Client: My target is a NIL domain-containing protein from a Chthonomonadaceae bacterium. The site mixes acidic side chains with exposed hydrophobic ones, so an antibody has to cover greasy surface without stranding charges away from water. How does an Fv manage that?

The target sequence is: MENDLVNGIQTNDTQTLRVQLNYPPDRVYQPILAQLVTDYNLVPNIRRADYDERNGGIIYLELSGEQSDLDRALLFLDAMSIEVNALPQAGENWVI

The starting Fv is: VH: EVQLVESGGGLVQPGGSLRLSCAASGFTILKRTIHWVRQAPGKGLEWVGWILAKFGRTDYADSVKGRFTISADTSKNTAYLQMNSLRAEDTAVYYCARLKTDDNYWGQGTLVTVSS VL: DIQMTQSPSSLSASVGDRVTITCRASQDIKDYLAWYQQKPGKAPKLLIYSADSLESGVPSRFSGSGSGTDFTLTISSLQPEDFATYYCQQSFSLPLTFGQGTKVEIK

Predicted complex (target, then binder):
Amino acid sequence: MENDLVNGIQTNDTQTLRVQLNYPPDRVYQPILAQLVTDYNLVPNIRRADYDERNGGIIYLELSGEQSDLDRALLFLDAMSIEVNALPQAGENWVI
Amino acid sequence: EVQLVESGGGLVQPGGSLRLSCAASGFTILKRTIHWVRQAPGKGLEWVGWILAKFGRTDYADSVKGRFTISADTSKNTAYLQMNSLRAEDTAVYYCARLKTDDNYWGQGTLVTVSS
Amino acid sequence: DIQMTQSPSSLSASVGDRVTITCRASQDIKDYLAWYQQKPGKAPKLLIYSADSLESGVPSRFSGSGSGTDFTLTISSLQPEDFATYYCQQSFSLPLTFGQGTKVEIK
Repeated sequence: MENDLVNGIQTNDTQTLRVQLNYPPDRVYQPILAQLVTDYNLVPNIRRADYDERNGGIIYLELSGEQSDLDRALLFLDAMSIEVNALPQAGENWVI
Repeated sequence: EVQLVESGGGLVQPGGSLRLSCAASGFTILKRTIHWVRQAPGKGLEWVGWILAKFGRTDYADSVKGRFTISADTSKNTAYLQMNSLRAEDTAVYYCARLKTDDNYWGQGTLVTVSS
Repeated sequence: DIQMTQSPSSLSASVGDRVTITCRASQDIKDYLAWYQQKPGKAPKLLIYSADSLESGVPSRFSGSGSGTDFTLTISSLQPEDFATYYCQQSFSLPLTFGQGTKVEIK
């Protein structure tokens, strides 16, 4: 494998998950998105957010990064009791 | 109340296969992770792997990769650990666990003995 | 993989003693560190999460400290029921890894 091809393929190792995150009420004040950036090296692209102190929060976003980082982030989100739901691919509505 | 119950342990010869079950209640395994952790007699804890069924994601410790497979039957709310090509060093108590940051739930464990 | 190294591997102490167990990670794991207690024949029980947060129902004589690579579990006044093996576990990266364990025996 040549160095230039490896360097050029680095962007091909980046994966994107399109997800809805459902925050339970006791997690709405946690800095989850900041942790995904700082601790998991992910790039979040928020498409919609709907927070309610009584009912928790719902965030629709794309998470981009290496698959290994996405996997450990999925474990983190689940460990924090955040429900993660997959969304359809690009070009479809960002609705439940 | 969250509960996890392992079953399917027993005696098996080297090279054999065995399937463990983890029956869950109090949460839906489709949407949550399940971990398998094992402990050889008199030894420490070793993570075996995990599943997040909704995303079709699994991963395994290097010591079992290619030999063990984790799956789920969401209609029965049950996870499985399929163990193939078993070796003596796979002898352990096998736990399934729900590992949350601030709370954990473990089954009682099921013993797997790999011996001639 | 992130290696977790506990020290000591075993110790003996008297009721009332202060006990300290250390755990070192092979790389920075921030505060993604848990401590477990395990008694013979039982599943592990969570004591400390996020390096220093006490799990509900765990006696206040247990405390955790540290971040990054160096972590400590402290039992301020050892009780007879604290005879057990203690494990640290990192959840920063896959595979999840445990320390080798520290067996605490009461004299």

Consultant: We can compare each mutant with the parent sequence, meaning the best design up to that point. All the structures and binding outcomes here come from computation, and none from measurement. Numbering runs sequentially along each chain. Antibody residues carry VH or VL, and unmarked residues belong to the target.

Client: Take VH R57G with VL F92L. The arginine forms a salt bridge with D71, while the phenylalanine rests against D39 and hydrogen-bonds to R72 through its backbone.

Consultant: The pair is predicted to be neutral, so the parent sequence stays. The leucine keeps both contacts and reaches Y40. The glycine gives up the salt bridge, which suggests that this charge pair is dispensable.

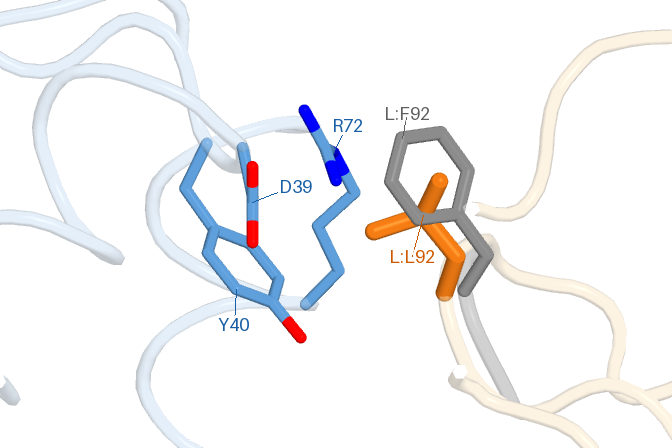
VL F92L beside D39, Y40 and R72, with the old side chain gray, the new one orange and target residues blue. Only one of the repeated predictions is pictured each time, with dashes for its possible hydrogen bonds; a bond that most other predictions lack is treated as absent in the text.

Client: What about VH T33K, VH F55V and VL Y32R? The threonine touches L75 and hydrogen-bonds to D78. The phenylalanine covers V19 and V84 through A86. The tyrosine hydrogen-bonds to Q35 and D39 and lies against Y40 and F76.

Consultant: This mutant is predicted to bind far worse and is dropped. No reliable pose emerges, so its contacts are unknown. Placing long, charged side chains against partly hydrophobic patches may be responsible, but no mutation can be singled out.

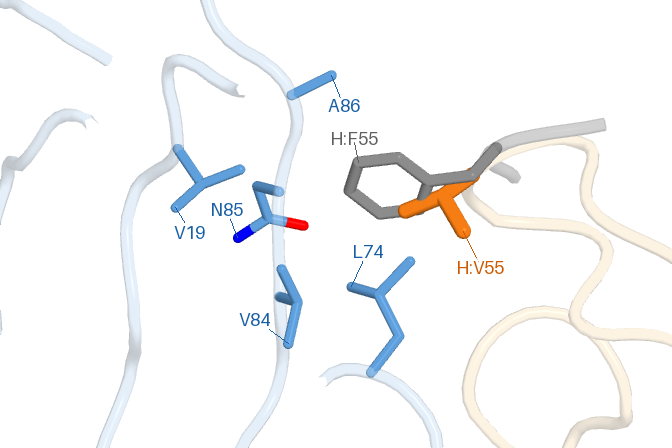
VH F55V overlaid on the parent sequence's pose, near V19, V84, N85 and A86.

Client: And VH W50M, VH L99M and VL F92N? The tryptophan leans on D71, the leucine grazes A79, and the phenylalanine meets D39 and R72.

Consultant: They are predicted to destabilize the complex severely, and none is kept. Again the pose is too uncertain to read. Removing two aromatic side chains together might take away surface that seats the antibody.

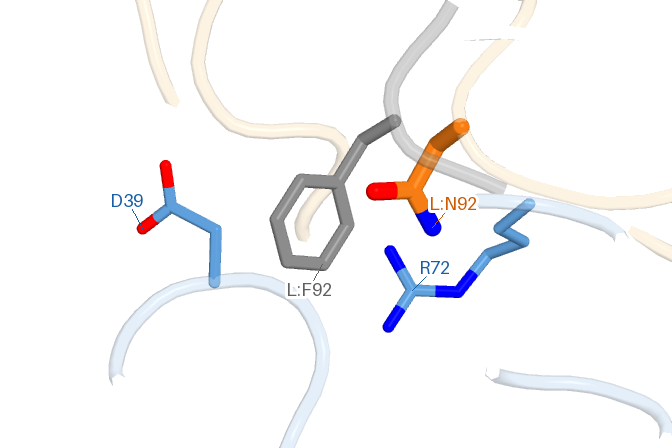
VL F92N with target residues D39 and R72.

Client: In CDR-L3, VL S93 only brushes R72, and VL L94 touches D71 and L75. What do VL S93D and VL L94I do?

Consultant: They are predicted to be beneficial, and both enter the parent sequence. The aspartate settles against R72, and the isoleucine adds R72 to the leucine's contacts. A negative charge near arginine and a differently branched side chain plausibly fit this helix more closely, though their contributions can't be separated.

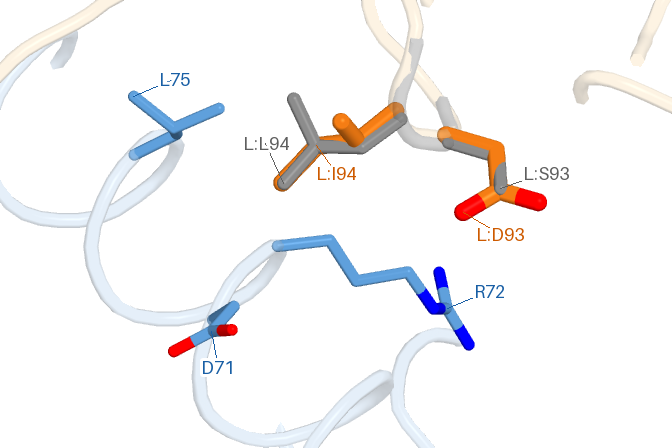
VL S93D and VL L94I facing D71, R72 and L75.

Client: VH F55 now lies on V19, V84 and A86, while VH R57 touches Q67 and pairs with D71. How do VH F55V and VH R57F fare?

Consultant: Predicted binding is about the same, so neither is adopted. The valine shifts to W94 and makes a backbone hydrogen bond with V95, while the new phenylalanine covers D71 and L74. These contacts may offset the lost ones.

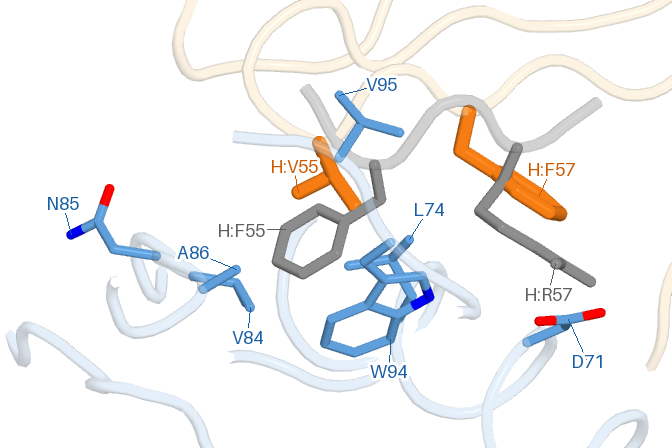
VH F55V and VH R57F among D71, L74, V84, A86, W94 and V95.

Client: Suppose those same residues, on the strands and at D71, become small and polar: VH F55T and VH R57T.

Consultant: That is also predicted to be neutral, leaving the parent sequence in place. Neither threonine holds a steady contact, and VH L52 leaves L74. The contacts don't explain why so much loss is tolerated.

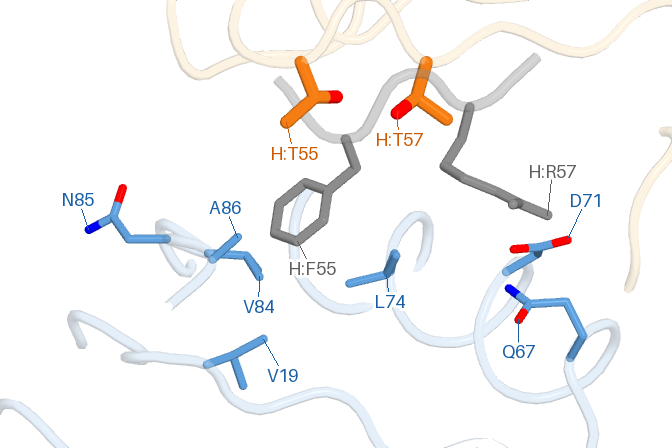
VH F55T and VH R57T with V19, Q67, D71, V84 and A86.

Client: What of VH K100L with VL F92D? The lysine hydrogen-bonds to S81, and the phenylalanine still sits against D39 with its backbone bonded to R72.

Consultant: The combination is predicted to be deleterious and is set aside. The leucine rests on A79, and the aspartate keeps only the backbone bond. Replacing a ring with a carboxylate beside D39 probably costs packing and adds repulsion, although the lysine's loss may contribute.

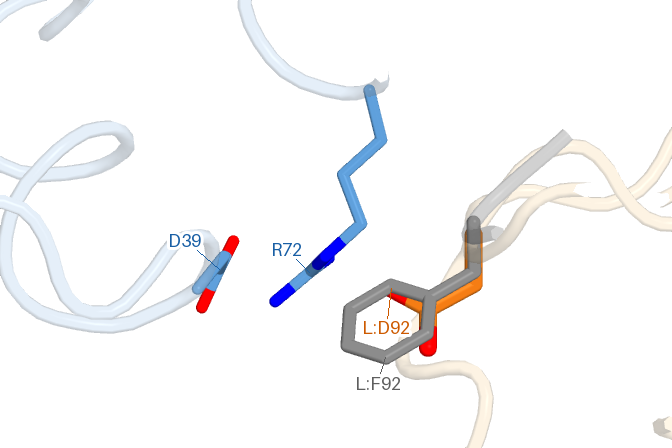
VL F92D alongside D39 and R72.

Client: Consider VL K30H and VL Y32M. The lysine touches D39, and the tyrosine spans Q35, D39, Y40 and F76.

Consultant: This mutant is predicted to bind worse, so the parent sequence stands. Both replacements only skim the target, the tyrosine's hydrogen bonds vanish, and VL F92 comes off D39. The likely cost is loosening several contacts around that aspartate at once.

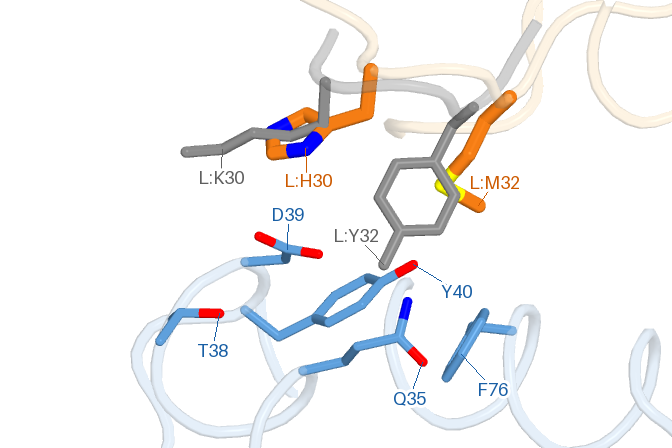
VL K30H and VL Y32M near Q35, T38, D39, Y40 and F76.

Client: How about VH R32I and VH T101I? The arginine pairs with D78. The threonine hydrogen-bonds to the backbone of A79 and touches A79 and M80.

Consultant: Their predicted effect is neutral, and they aren't carried forward. VH I101 retains the backbone-to-backbone bond, which needs no hydroxyl. VH I32 hardly reaches D78 and VH R98 loses its bridge there, but VH K100 forms one instead, perhaps compensating.

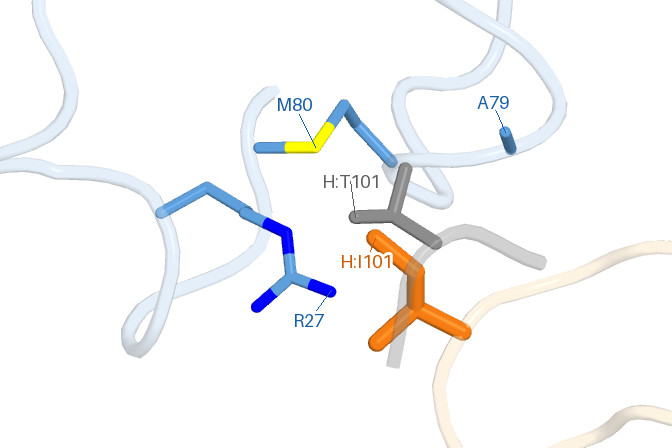
VH T101I with R27, A79 and M80.

Client: Staying in CDR-H3, what about VH L99D and VH K100R? The leucine grazes A79, and the lysine bonds to S81.

Consultant: Together they are predicted to destabilize the complex, so both are discarded. The arginine keeps the S81 bond, but the aspartate lies near D78, VH R98 loses its salt bridge, and VH T101 leaves M80. An added acid beside an acidic target residue may unsettle the loop.

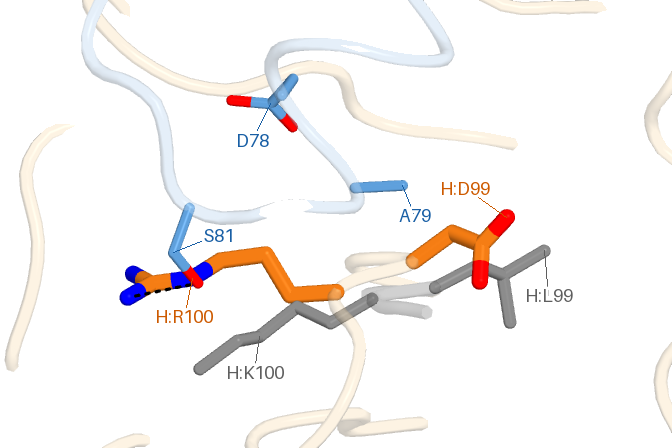
VH L99D and VH K100R next to D78, A79 and S81.

Client: What happens with VH T33V, VH F55M and VH N104S? The threonine touches L75 and bonds to D78 through both side chain and backbone. The phenylalanine covers V19, V84 and A86, and the asparagine has no lasting target contact.

Consultant: This mutant is predicted to bind better and becomes the parent sequence. The valine loses the hydroxyl's bond but keeps the packing and backbone bond. The methionine lies across L17, V84, N85 and A86, while the serine stays out of contact. Elsewhere, VH W50 gains L74 and VH K54 pairs with E83, though VH R32 loses its bridge to D78. Valine may suit the hydrophobic L75, and flexible methionine the strands, but the credit belongs to the trio.

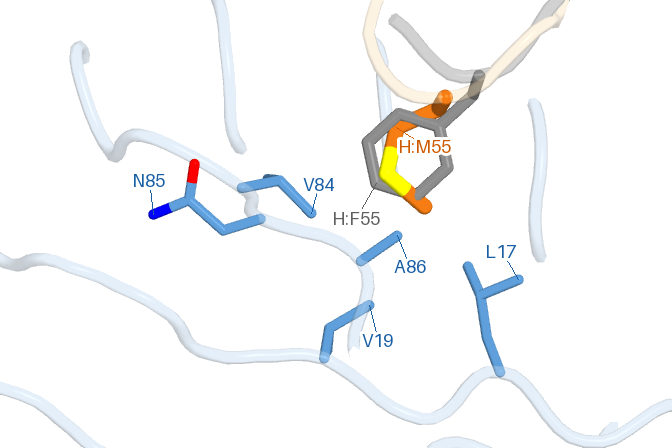
VH F55M against L17, V19, V84, N85 and A86.

Client: Take VH R32H, VH R98Y and VL Y32N. VH R32 now only skims D78 and S81 through E83, VH R98 bridges to D78, and the tyrosine holds its patch around D39.

Consultant: The set is predicted to be neutral and isn't retained. The salt bridge goes, and the asparagine merely brushes Y40. New hydrogen bonds from the histidine to D78 and from VH K54 to the V84 backbone may compensate, but they hardly explain the tolerance fully.

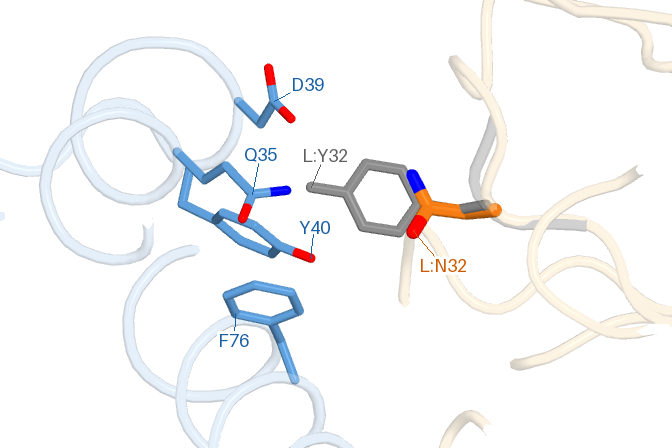
VL Y32N with Q35, D39, Y40 and F76.

Client: And VH L99M, VL Y32D and VL F92W? The leucine grazes A79, the tyrosine bonds to Q35 and D39, and the phenylalanine meets D39 and R72.

Consultant: No real change in binding is predicted, so the parent sequence remains. The methionine still grazes A79, and the aspartate scarcely reaches Y40. The tryptophan keeps the backbone bond and covers both D39 and R72, possibly making up for the missing tyrosine.

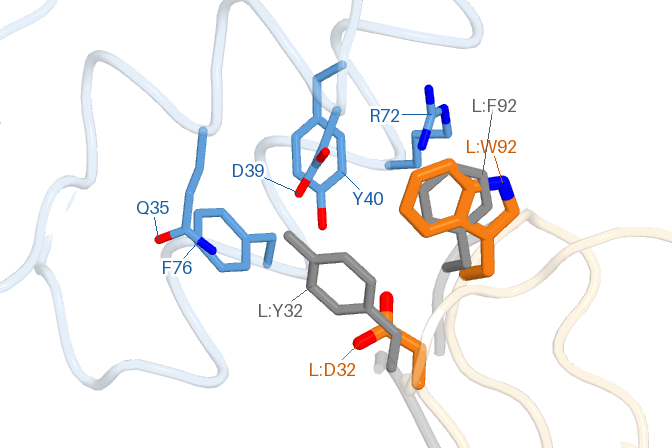
VL Y32D and VL F92W among Q35, D39, Y40, R72 and F76.

Client: What if VL Y32D comes with VH R32M and VH R98G instead? That alters the same tyrosine patch and both arginines near D78.

Consultant: This version is predicted to be deleterious and is dropped. The methionine and aspartate make only glancing contact and the glycine none, while VH K100 takes over at D78 and VL F92 leaves D39. Since neutral mutants also carry VL Y32D or lack these arginines, the cause may be the combination, or glycine loosening the base of CDR-H3.

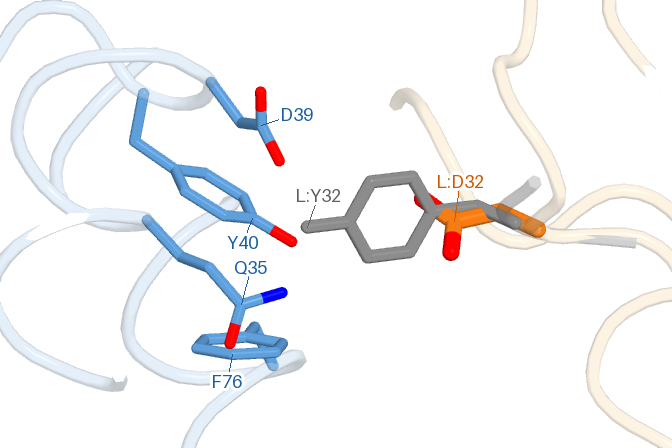
VL Y32D near Q35, D39, Y40 and F76.

Client: How do VH V33R, VH R57K and VH K100S compare? The valine sits on L75 and D78, the arginine pairs with D71, and the lysine now just brushes A79 and S81.

Consultant: They are predicted to make binding worse, and none is adopted. VH R33 keeps the valine's contacts and bonds to the L74 backbone, VH K57 moves to I96, and the serine remains marginal. However, VH H35 leaves L75, and VH W50 leaves D71 and L74. The bulky new arginine may push its neighbours off the helix.

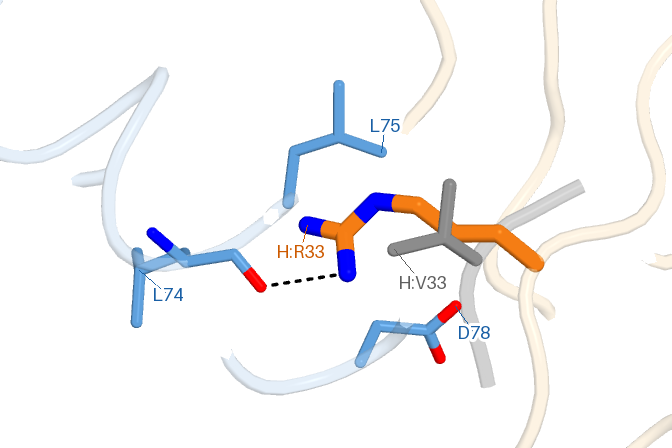
VH V33R beside L74, L75 and D78.

Client: What about VH A53K with VL L96Y? The alanine has no steady contact, and the leucine only just reaches L75.

Consultant: The mutant is predicted to be neutral, so nothing changes. The lysine finds no partner, while the tyrosine rests on L75. VH W50 loses L74 as VH M55 gains it, suggesting that packing is mostly redistributed.

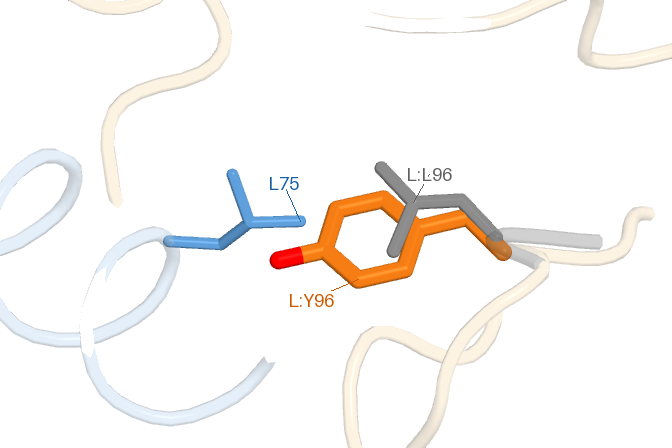
VL L96Y with target residue L75.

Client: Suppose VL L96Y, at the edge of L75, is paired with VL I29V, whose isoleucine makes no stable target contact.

Consultant: Again the prediction is neutral, and the parent sequence holds. The valine stays off the target and the tyrosine meets L75, but VH W50 loses L74 and VL D93 loses R72. Gain and loss appear to cancel.

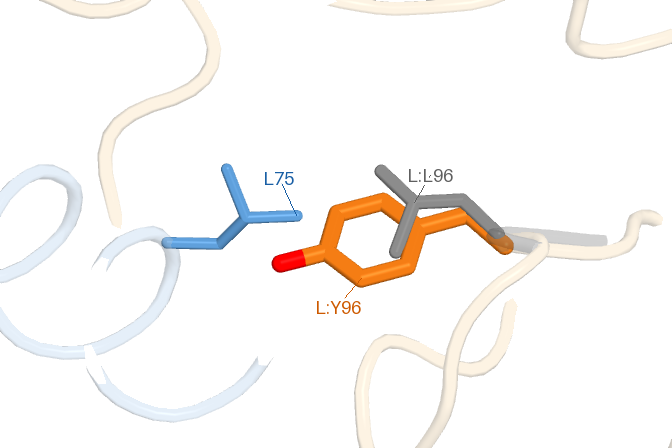
VL L96Y shown next to L75.

Client: And that same VL L96Y with VL K30R, where the lysine forms a salt bridge with D39?

Consultant: It is predicted to bind about as well, and isn't kept. The arginine preserves the bridge, lies against D39 and bonds to the T38 backbone. In every mutant carrying VL L96Y, the tyrosine gains L75 while VH W50 loses L74, so the two rings may compete for room.

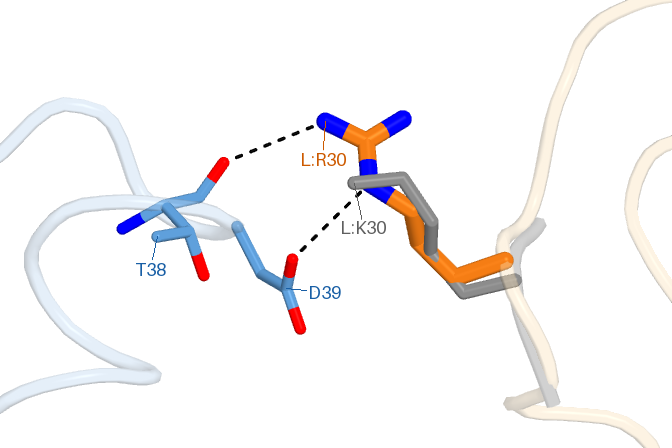
VL K30R beside T38 and D39.

Client: Which design comes out best overall?

Consultant: The one carrying VH T33V, VH F55M, VH N104S, VL S93D and VL L94I. It is predicted to bind better than the starting Fv, with a confidently modelled interface.

Its sequence is: VH: EVQLVESGGGLVQPGGSLRLSCAASGFTILKRVIHWVRQAPGKGLEWVGWILAKMGRTDYADSVKGRFTISADTSKNTAYLQMNSLRAEDTAVYYCARLKTDDSYWGQGTLVTVSS VL: DIQMTQSPSSLSASVGDRVTITCRASQDIKDYLAWYQQKPGKAPKLLIYSADSLESGVPSRFSGSGSGTDFTLTISSLQPEDFATYYCQQSFDIPLTFGQGTKVEIK

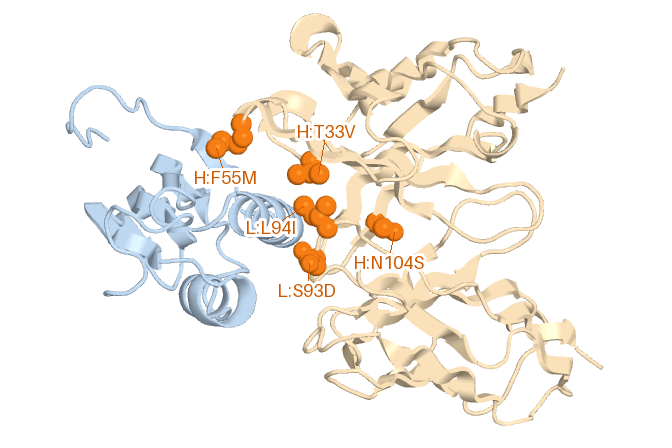
The whole final complex, with the target pale blue, the antibody pale orange and side chains that differ from the start as orange spheres.

Client: So what does this target want from a binder?

Consultant: The predictions favor close hydrophobic packing along the helix from D71 to M80. Compact VH V33 and VL I94 join VH H35 and VH W50 around L75, with VL D93 beside R72. Backbone hydrogen bonds from VH V33, VH T101 and VL F92 line the same helix. Flexible VH M55 covers the neighbouring strands, though that position tolerates smaller residues.

They also favor a sizeable nonpolar side chain at VL 92. Leucine and tryptophan appear in neutral mutants, whereas every mutant that loses its packing against D39 is predicted to bind worse. Around this core, basic residues meet the target's acids: VL K30 at D39, VH R57 at D71, VH R98 at D78, and VH K31 and VH K54 at E83. Several salt bridges, and even the extensive contacts of VL Y32, look replaceable in some combinations.

The predictions argue against long cations at VH 33, acids at VH 99 or VL 92 near the target's own carboxylates, and stripping several contacts around D39 together. Because every mutant combines mutations, each of these preferences remains an inference.